The binder covers a surface made mostly of loops on a DUF4440 domain-containing protein from Sphingomonadaceae, where exposed hydrophobic side chains lie among charged ones. Every structure and binding outcome here comes from computation, and none from an experiment.

Target sequence: MWEQEQAYWQAKVGQDNAVYQQLWHPAFVGWPCGFKEPVSIRPPLMVPDAVKRSYVMDTKAATEAPNLVTVFYHVRETDVLPDGKVEIIDNDITHTWVPTPAGWKIISGMCKQHDQAAH

Starting minibinder, 91 residues: MSKGKIVVKDVSEDAIEIFAPVDDDGKEAKKFLEELIEKLKKLNANEEALMPLKYLKENAKKLDVEYIRIRIPKDPKKLNKLHVSLRKLKR

A model of the two together, with the target as the first chain:
Amino acid sequence: MWEQEQAYWQAKVGQDNAVYQQLWHPAFVGWPCGFKEPVSIRPPLMVPDAVKRSYVMDTKAATEAPNLVTVFYHVRETDVLPDGKVEIIDNDITHTWVPTPAGWKIISGMCKQHDQAAH
Amino acid sequence: MSKGKIVVKDVSEDAIEIFAPVDDDGKEAKKFLEELIEKLKKLNANEEALMPLKYLKENAKKLDVEYIRIRIPKDPKKLNKLHVSLRKLKR
Repeated sequence: MWEQEQAYWQAKVGQDNAVYQQLWHPAFVGWPCGFKEPVSIRPPLMVPDAVKRSYVMDTKAATEAPNLVTVFYHVRETDVLPDGKVEIIDNDITHTWVPTPAGWKIISGMCKQHDQAAH
Repeated sequence: MSKGKIVVKDVSEDAIEIFAPVDDDGKEAKKFLEELIEKLKKLNANEEALMPLKYLKENAKKLDVEYIRIRIPKDPKKLNKLHVSLRKLKR
């Protein structure tokens, strides 16, 4: 179950757009960070200007059924910028995965970005 | 209250950064993104590089961020890579 979510994050931080594009269900509807309402268009891989990106997931919870997995977690992304400055981004994320003939796909999700000052 | 201004930074010999503010209804951000996409198409940017900008343009009224940060290579041969991110400040 968490193998799929790790594959999602590994594609994001590794900037592997080919793998990233394969993870989305064509019927996706979700609420990405930075949006004030849901979207039905599959998000593209957005690549910040970072020389190194890493992530750590914690506060994990999941509901699993034979044909549906929903994961909930906090993720901390650490971006090292070209000038050596470090940016830390904290999000609470949920994704719902469903099986397809081409593998498991994200069909829905939501991102809640933490206030940086709240840390 | 005044509207934010587009800020362009010359980050290196090889690239510029654009900080495009996002207005409350997204109309000015959408207009800026339409104009930027048109200019990049004239410079032969490929579709993969344009996809994030097109996505943000189509969803500009749904954005809840302060600005869009875009890093653009000066060399037209390198326009297969753009760096795009959304930035929000607590208000």

Each step alters the reference, the best design so far, and is compared with it. Substitutions are always in the binder, and the residues they touch are the target's.

## Step 1

Glutamate 17 to threonine changes a strand residue near the like-charged target Asp49. In helix 2, leucine 56 to glutamate replaces a contact with target Met46, and lysine 62 to glutamate one with Phe35, Lys36 and Glu37. What verdict describes the predicted consequence for binding?

Decline. The variant cannot be placed reliably on the target, so the starting design stays. Acidic side chains beside the target's nonpolar Met46 and negative Glu37 are both plausible causes.

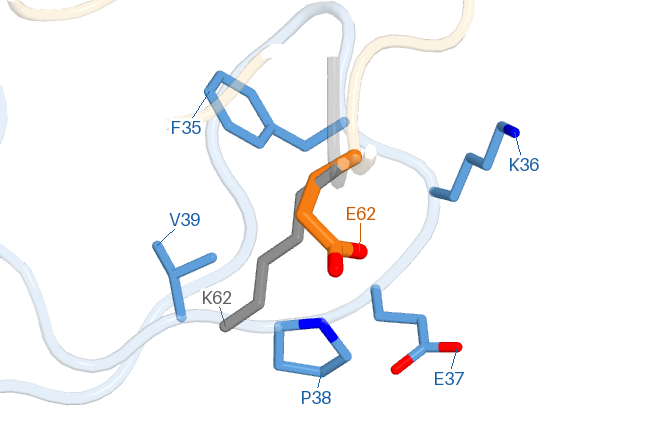
Lysine 62 to glutamate near target Phe35, Lys36 and Glu37, with the old side chain gray, the new one orange and the target blue. Throughout, dashed lines are the polar contacts of just the one model drawn; the description keeps to bonds found in a majority of the models.

## Step 2

Valine 8 to isoleucine alters a strand residue with no lasting target contact. Asparagine 59 to leucine falls in helix 2, against target Phe35. Aspartate 64 to asparagine changes a loop residue that rests on target Phe35 and Lys36 and shares a backbone hydrogen bond with Gly34. What is the predicted net effect on binding?

A gain, and this becomes the reference. Leu59 reaches target Val39 and Ile41 as well as Phe35, though binder Lys62 leaves Phe35. Positions 8 and 64 are unchanged in their contacts. Fuller hydrophobic burial is a likely reason, but no substitution is isolated.

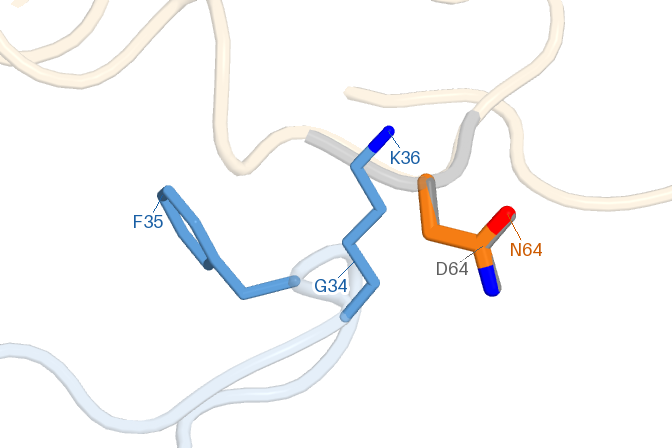
Aspartate 64 to asparagine beside target Gly34, Phe35 and Lys36.

## Step 3

Aspartate 24 to glutamate lengthens a loop residue hydrogen-bonded to the backbone of target Lys36. Valine 65 to glycine trims one touching target Gly34, and histidine 83 to threonine changes strand 4 at Pro48. How is binding predicted to respond?

Unfavourably, so the reference stands. Glu24 keeps the bond and Thr83 adds target Val47 and Asp49, but Gly65 loses its contact and binder Lys81 leaves Val47. Glycine may make the loop too flexible.

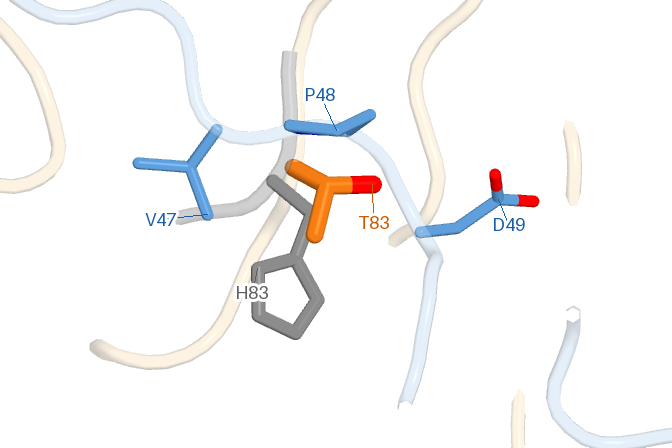
Histidine 83 to threonine beside target Val47, Pro48 and Asp49.

## Step 4

Lysine 62 to valine changes a residue lying against target Glu37 and backbone-bonded to Lys36. Lysine 81 to glutamate alters a loop residue that hydrogen-bonds to target Gln15 and touches Val47. Valine 84 to isoleucine enlarges a strand residue grazing target Met46. Is predicted binding enhanced?

No, it is greatly diminished, and the variant is dropped. Val62 adds target Phe35 and Ile84 forms a backbone bond with Val47, but Glu81 holds neither former partner. Those losses, and the missing positive charge near target Glu37, may outweigh the gains.

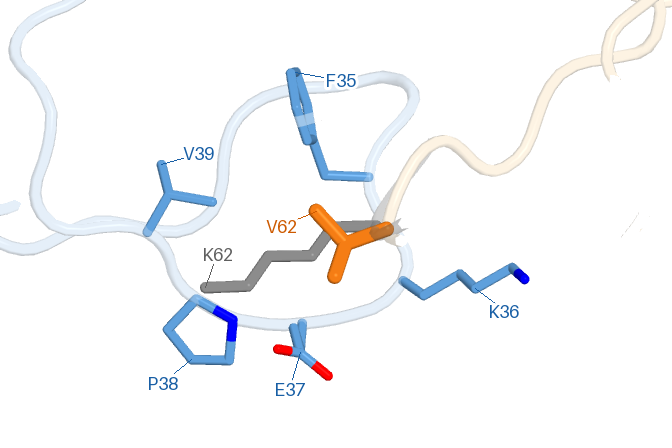
Lysine 62 to valine near target Phe35, Lys36 and Glu37.

## Step 5

In helix 2, glutamate 48 to aspartate shortens a residue that touches and hydrogen-bonds to target Asn17, and proline 52 to alanine replaces a ring against Met46. Asparagine 64 to aspartate restores the starting residue along target Gly34 to Lys36. Is predicted binding worse or better?

Worse, and nothing is kept. Asp64 retains its contacts, but Asp48 keeps only the hydrogen bond, and Ala52 just brushes target Pro44 and Met46. The smaller side chains probably fit less snugly.

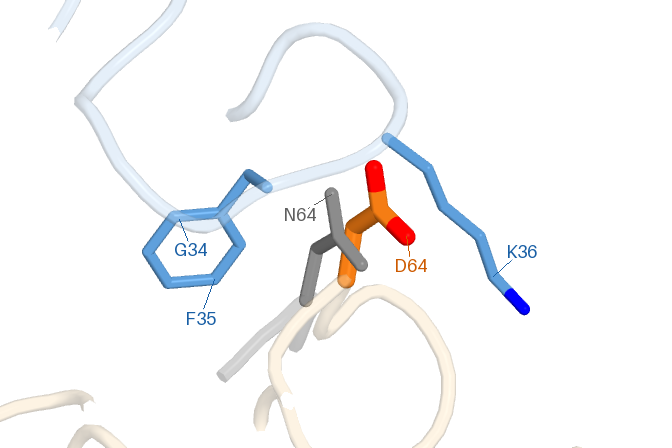
Asparagine 64 to aspartate beside target Gly34, Phe35 and Lys36.

## Step 6

Leucine 59 to asparagine reverts the residue covering target Phe35, Val39 and Ile41. Asparagine 64 to aspartate again changes the loop along target Gly34 to Lys36, and histidine 83 to glutamine the residue against Pro48. What is the modelled consequence?

Decline, so the reference holds. Asp64 and Gln83 keep their predecessors' partners, while Asn59 touches only target Phe35. This supports, without proving, the value of leucine on that hydrophobic patch.

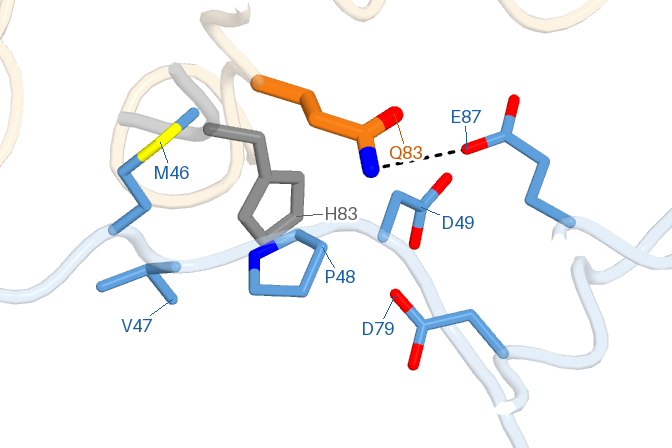
Histidine 83 to glutamine near target Val47, Pro48 and Asp49.

## Step 7

Glutamate 17 to arginine reverses a charge on strand 2, where the glutamate has no persistent contact in the reference. What net effect on binding is predicted?

A gain, and Arg17 is carried forward. It forms a salt bridge with target Asp49, while binder Lys90 picks up Gln116. This substitution stands alone, and the likely reason is that a long, positive side chain reaches an acid that glutamate would repel.

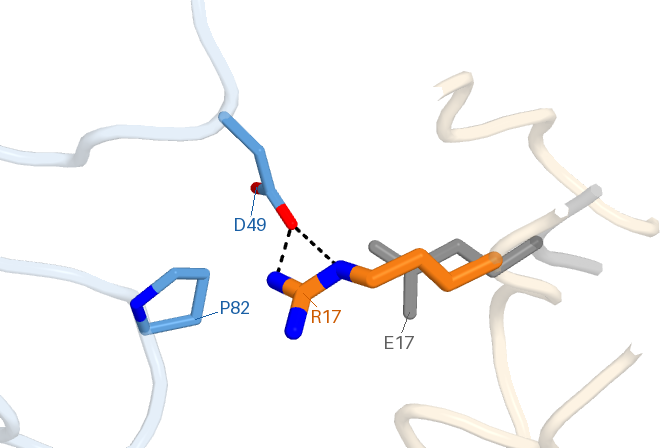
Glutamate 17 to arginine near target Asp49 and Pro82.

## Step 8

Leucine 56 to phenylalanine puts a ring where the helix meets target Met46. In the loops, leucine 63 to glutamine changes a contact with target Phe35, and leucine 89 to phenylalanine one with Ala118. How does modelled binding fare?

It suffers badly, and the variant is set aside. Phe56 and Gln63 keep their partners, but Phe89 only skims target Ala118. Contacts shift elsewhere, with binder Lys81 and Val84 losing hydrogen bonds. Extra bulk may disturb the fit, and polar glutamine probably suits the target's Phe35 poorly.

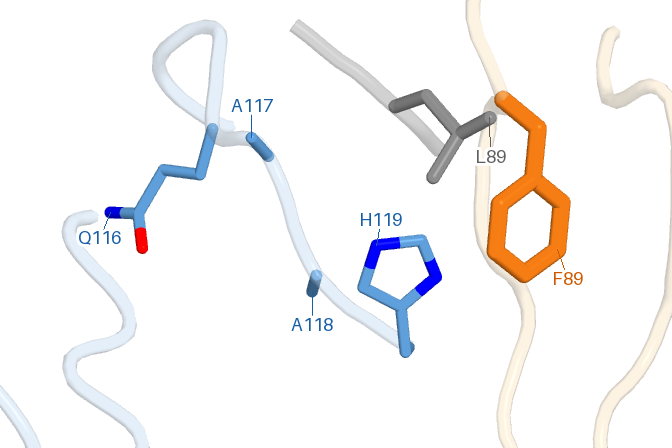
Leucine 89 to phenylalanine near target Gln116, Ala117 and Ala118.

## Step 9

Leucine 59 to methionine swaps the branched side chain on target Phe35, Val39 and Ile41 for an unbranched one. Does this enhance predicted binding?

No, it diminishes it, and Leu59 stays. Met59 retains target Phe35 and Ile41 but misses Val39, as asparagine does. Hydrophobicity alone seems insufficient, and leucine's shape probably fills the patch better.

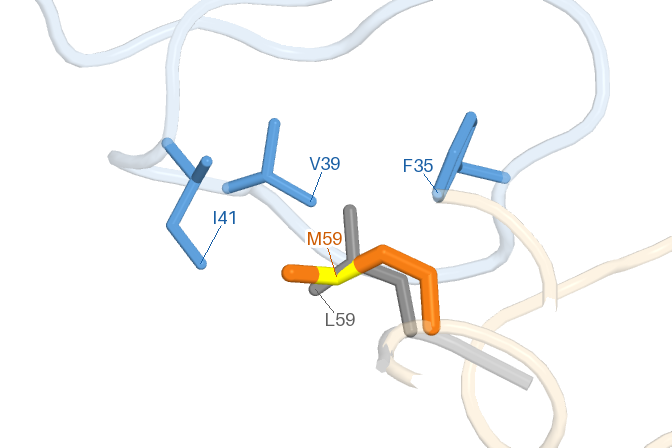
Leucine 59 to methionine beside target Phe35, Val39 and Ile41.

## Step 10

Tyrosine 55 to asparagine removes a helix 2 ring that spans target Phe35, Ile41, Pro43 and Pro44. Leucine 56 to isoleucine changes the contact with target Met46, and serine 85 to threonine the strand 4 contact with Pro48. Is binding expected to be worse or better?

Far worse, with no dependable bound arrangement, and the reference is retained. Small, polar asparagine is the chief suspect, since it could hardly cover so broad a nonpolar surface, though the other substitutions may contribute.

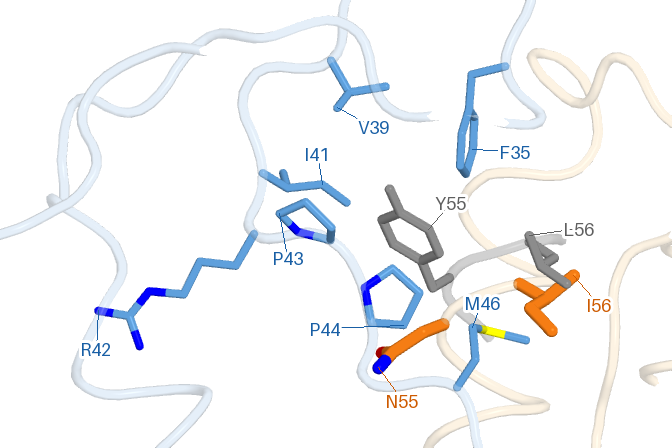
Tyrosine 55 to asparagine and leucine 56 to isoleucine near target Phe35, Ile41, Pro43, Pro44 and Met46.

## Step 11

Leucine 56 to methionine again varies the partner of target Met46. Arginine 71 to lysine alters a strand 3 salt bridge to target Asp49, and lysine 88 to asparagine a loop residue backbone-bonded to Gln116. Which word sums up the predicted result?

Decline, and none is adopted. Met56 and Lys71 preserve their contacts, but Asn88 loses its bond, as do binder Lys81 and Val84. These scattered losses may explain the result, though their source is unclear.

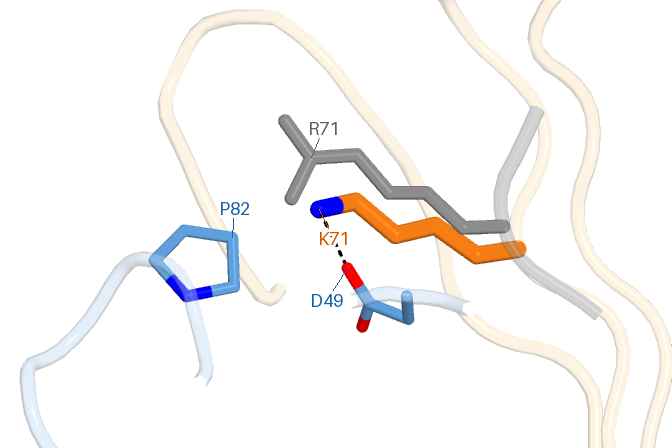
Arginine 71 to lysine near target Asp49 and Pro82.

## Step 12

Tyrosine 55 to phenylalanine takes the hydroxyl off the ring on target Phe35, Ile41, Pro43 and Pro44. Asparagine 64 to aspartate recurs along target Gly34 to Lys36, and valine 84 to isoleucine changes a residue backbone-bonded to Val47. What is the computed net effect?

A loss, leaving the reference in place. All keep their contacts, and Phe55 and Ile84 even add target Met46, although binder Arg87 loses a bond to Ala117. The contacts offer no clear explanation.

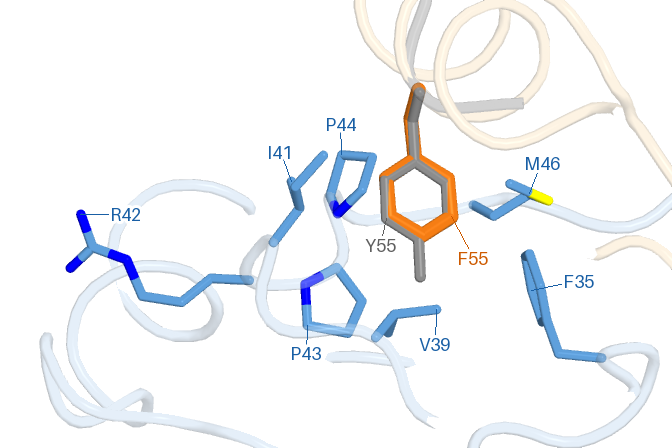
Tyrosine 55 to phenylalanine near target Phe35, Ile41, Pro43, Pro44 and Met46.

## Step 13

Leucine 43 to glutamate, in helix 1, and asparagine 46 to aspartate, in a loop, alter residues without regular target contacts. Arginine 69 to histidine replaces a strand 3 salt bridge to target Glu87. How is predicted binding affected?

Favourably, and all three enter the reference. Glu43 and Asp46 stay off the interface, while His69 lies against target Asp49. Binder Leu89 now meets target Cys33, Gly34 and Gln113, as Arg87 and Lys90 give up contacts with the target's tail. This repacking may be the benefit, but no single substitution can be credited.

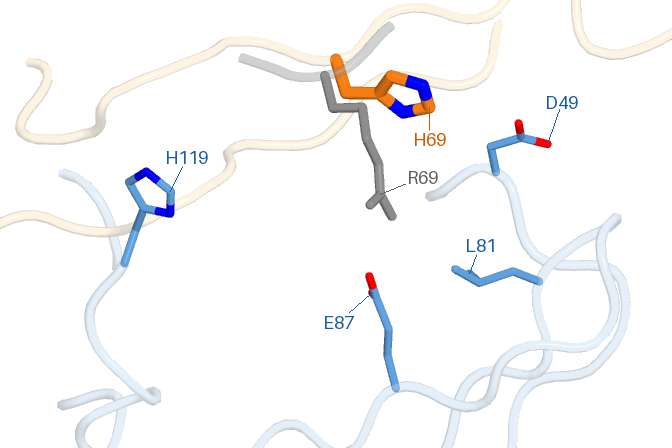
Arginine 69 to histidine near target Asp49 and Glu87.

## Step 14

Arginine 17 to glutamate reverses the charge paired with target Asp49. Leucine 63 to phenylalanine enlarges the residue on target Phe35, and leucine 89 to lysine charges the one on Cys33, Gly34 and Gln113. Is modelled binding enhanced?

No, it falls sharply, no trustworthy complex emerges, and the variant is discarded. Undoing the salt bridge probably costs something, given step 7, and crowding at 63 or a buried charge at 89 could add to it.

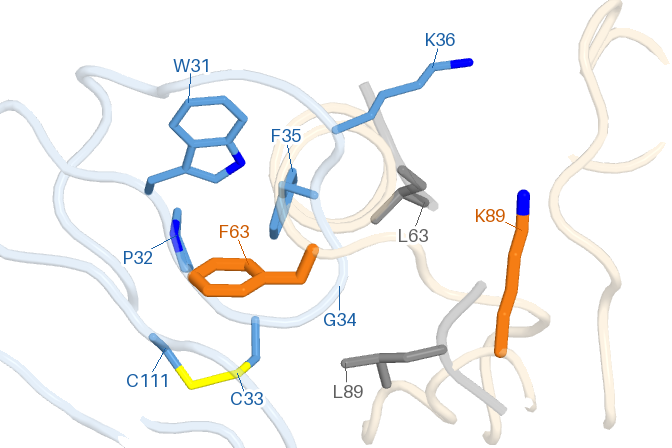
Leucine 63 to phenylalanine and leucine 89 to lysine near target Cys33, Gly34 and Phe35, with the variant laid onto the earlier design's pose.

## Step 15

Arginine 91 to asparagine changes the binder's last residue, which only grazes target Asp115. Is predicted binding worse or better?

Neither; it is about the same, and Arg91 remains. Asn91 settles on no target residue, suggesting that the arginine's faint contact adds little.

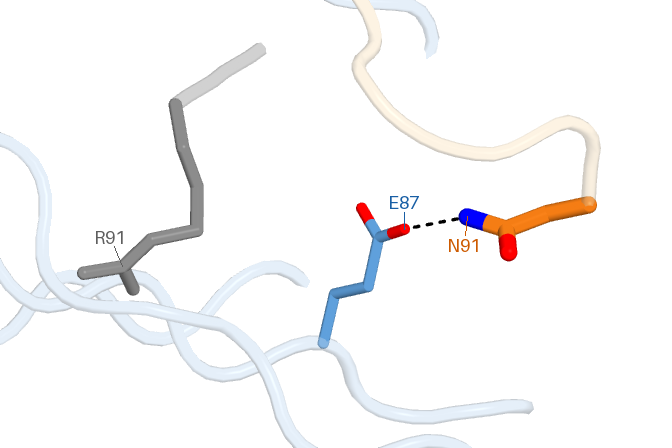
Arginine 91 to asparagine near target Glu87, with the old binder laid onto the new pose.

## Step 16

Arginine 91 to glutamate puts an acid at that same position, where the arginine brushes target Asp115. What happens to computed binding?

Decline, so the reference is unchanged. Glu91 finds no stable partner, binder His69 leaves target Asp49, and Leu89 leaves Cys33 and Gly34. Since neutral asparagine is tolerated, repulsion from the target's acids is a plausible cause.

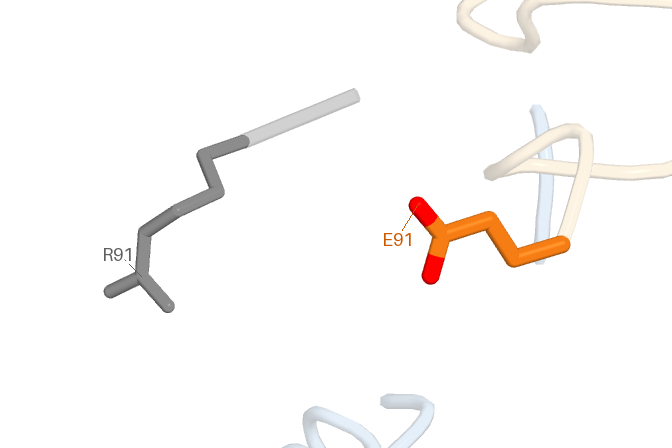
Arginine 91 to glutamate, with the old binder laid onto the new pose and no target residue close enough to draw.

## Step 17

Leucine 63 to serine makes the loop residue on target Phe35 small and polar. What is the predicted net effect?

A large loss, and Leu63 is kept. Ser63 makes only glancing contact with target Gly34, Phe35 and Lys36, and binder Leu89 loses Cys33, Gly34 and Gln113. Leucine seems both to cover the target's ring and to support neighbouring packing.

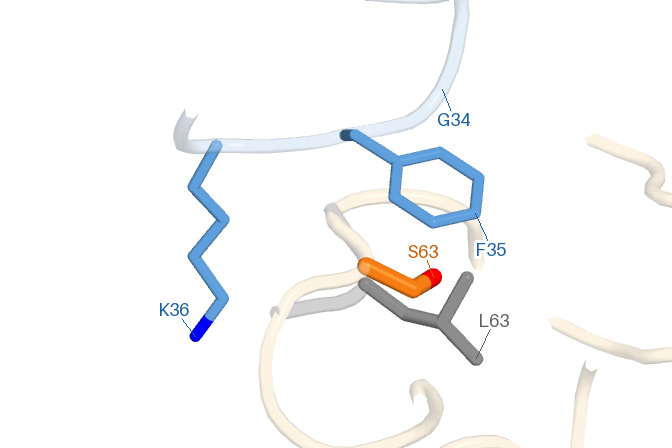
Leucine 63 to serine beside target Gly34, Phe35 and Lys36.

## What the target asks of a binder

The best design comes from step 13 and combines the substitutions of steps 2, 7 and 13. It is predicted to bind far better than the start, with a confidently modelled interface.

Final sequence: MSKGKIVIKDVSEDAIRIFAPVDDDGKEAKKFLEELIEKLKKENADEEALMPLKYLKELAKKLNVEYIHIRIPKDPKKLNKLHVSLRKLKR

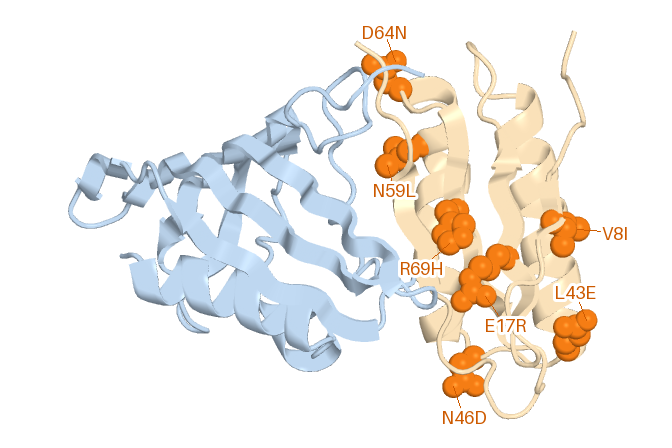
The final complex, with the target pale blue, the binder pale orange and side chains that differ from the start as orange spheres.

The predictions favour close hydrophobic cover of the target loop from Phe35 to Met46. Binder Leu59 and Leu63 have the most direct support, alongside the broad ring of Tyr55, with Pro52 and Leu56 against target Met46 and Leu89 beside Cys33 and Gly34. Backbone hydrogen bonds from binder Lys62, Asn64 and Val84 line up the chains.

Around this core they favour positive partners for the target's acids: binder Arg17 and Arg71 for Asp49, Lys62 for Glu37, and Arg87 for Glu87. Binder Glu48 and Lys81 supply hydrogen bonds to target Asn17 and Gln15.

They disfavour serine at binder position 63, methionine at 59, and acids at 17 or 91. Less certainly, because these changes come in groups, they argue against shrinking 52, 55 or 65 and against acids at 56, 62 or 81.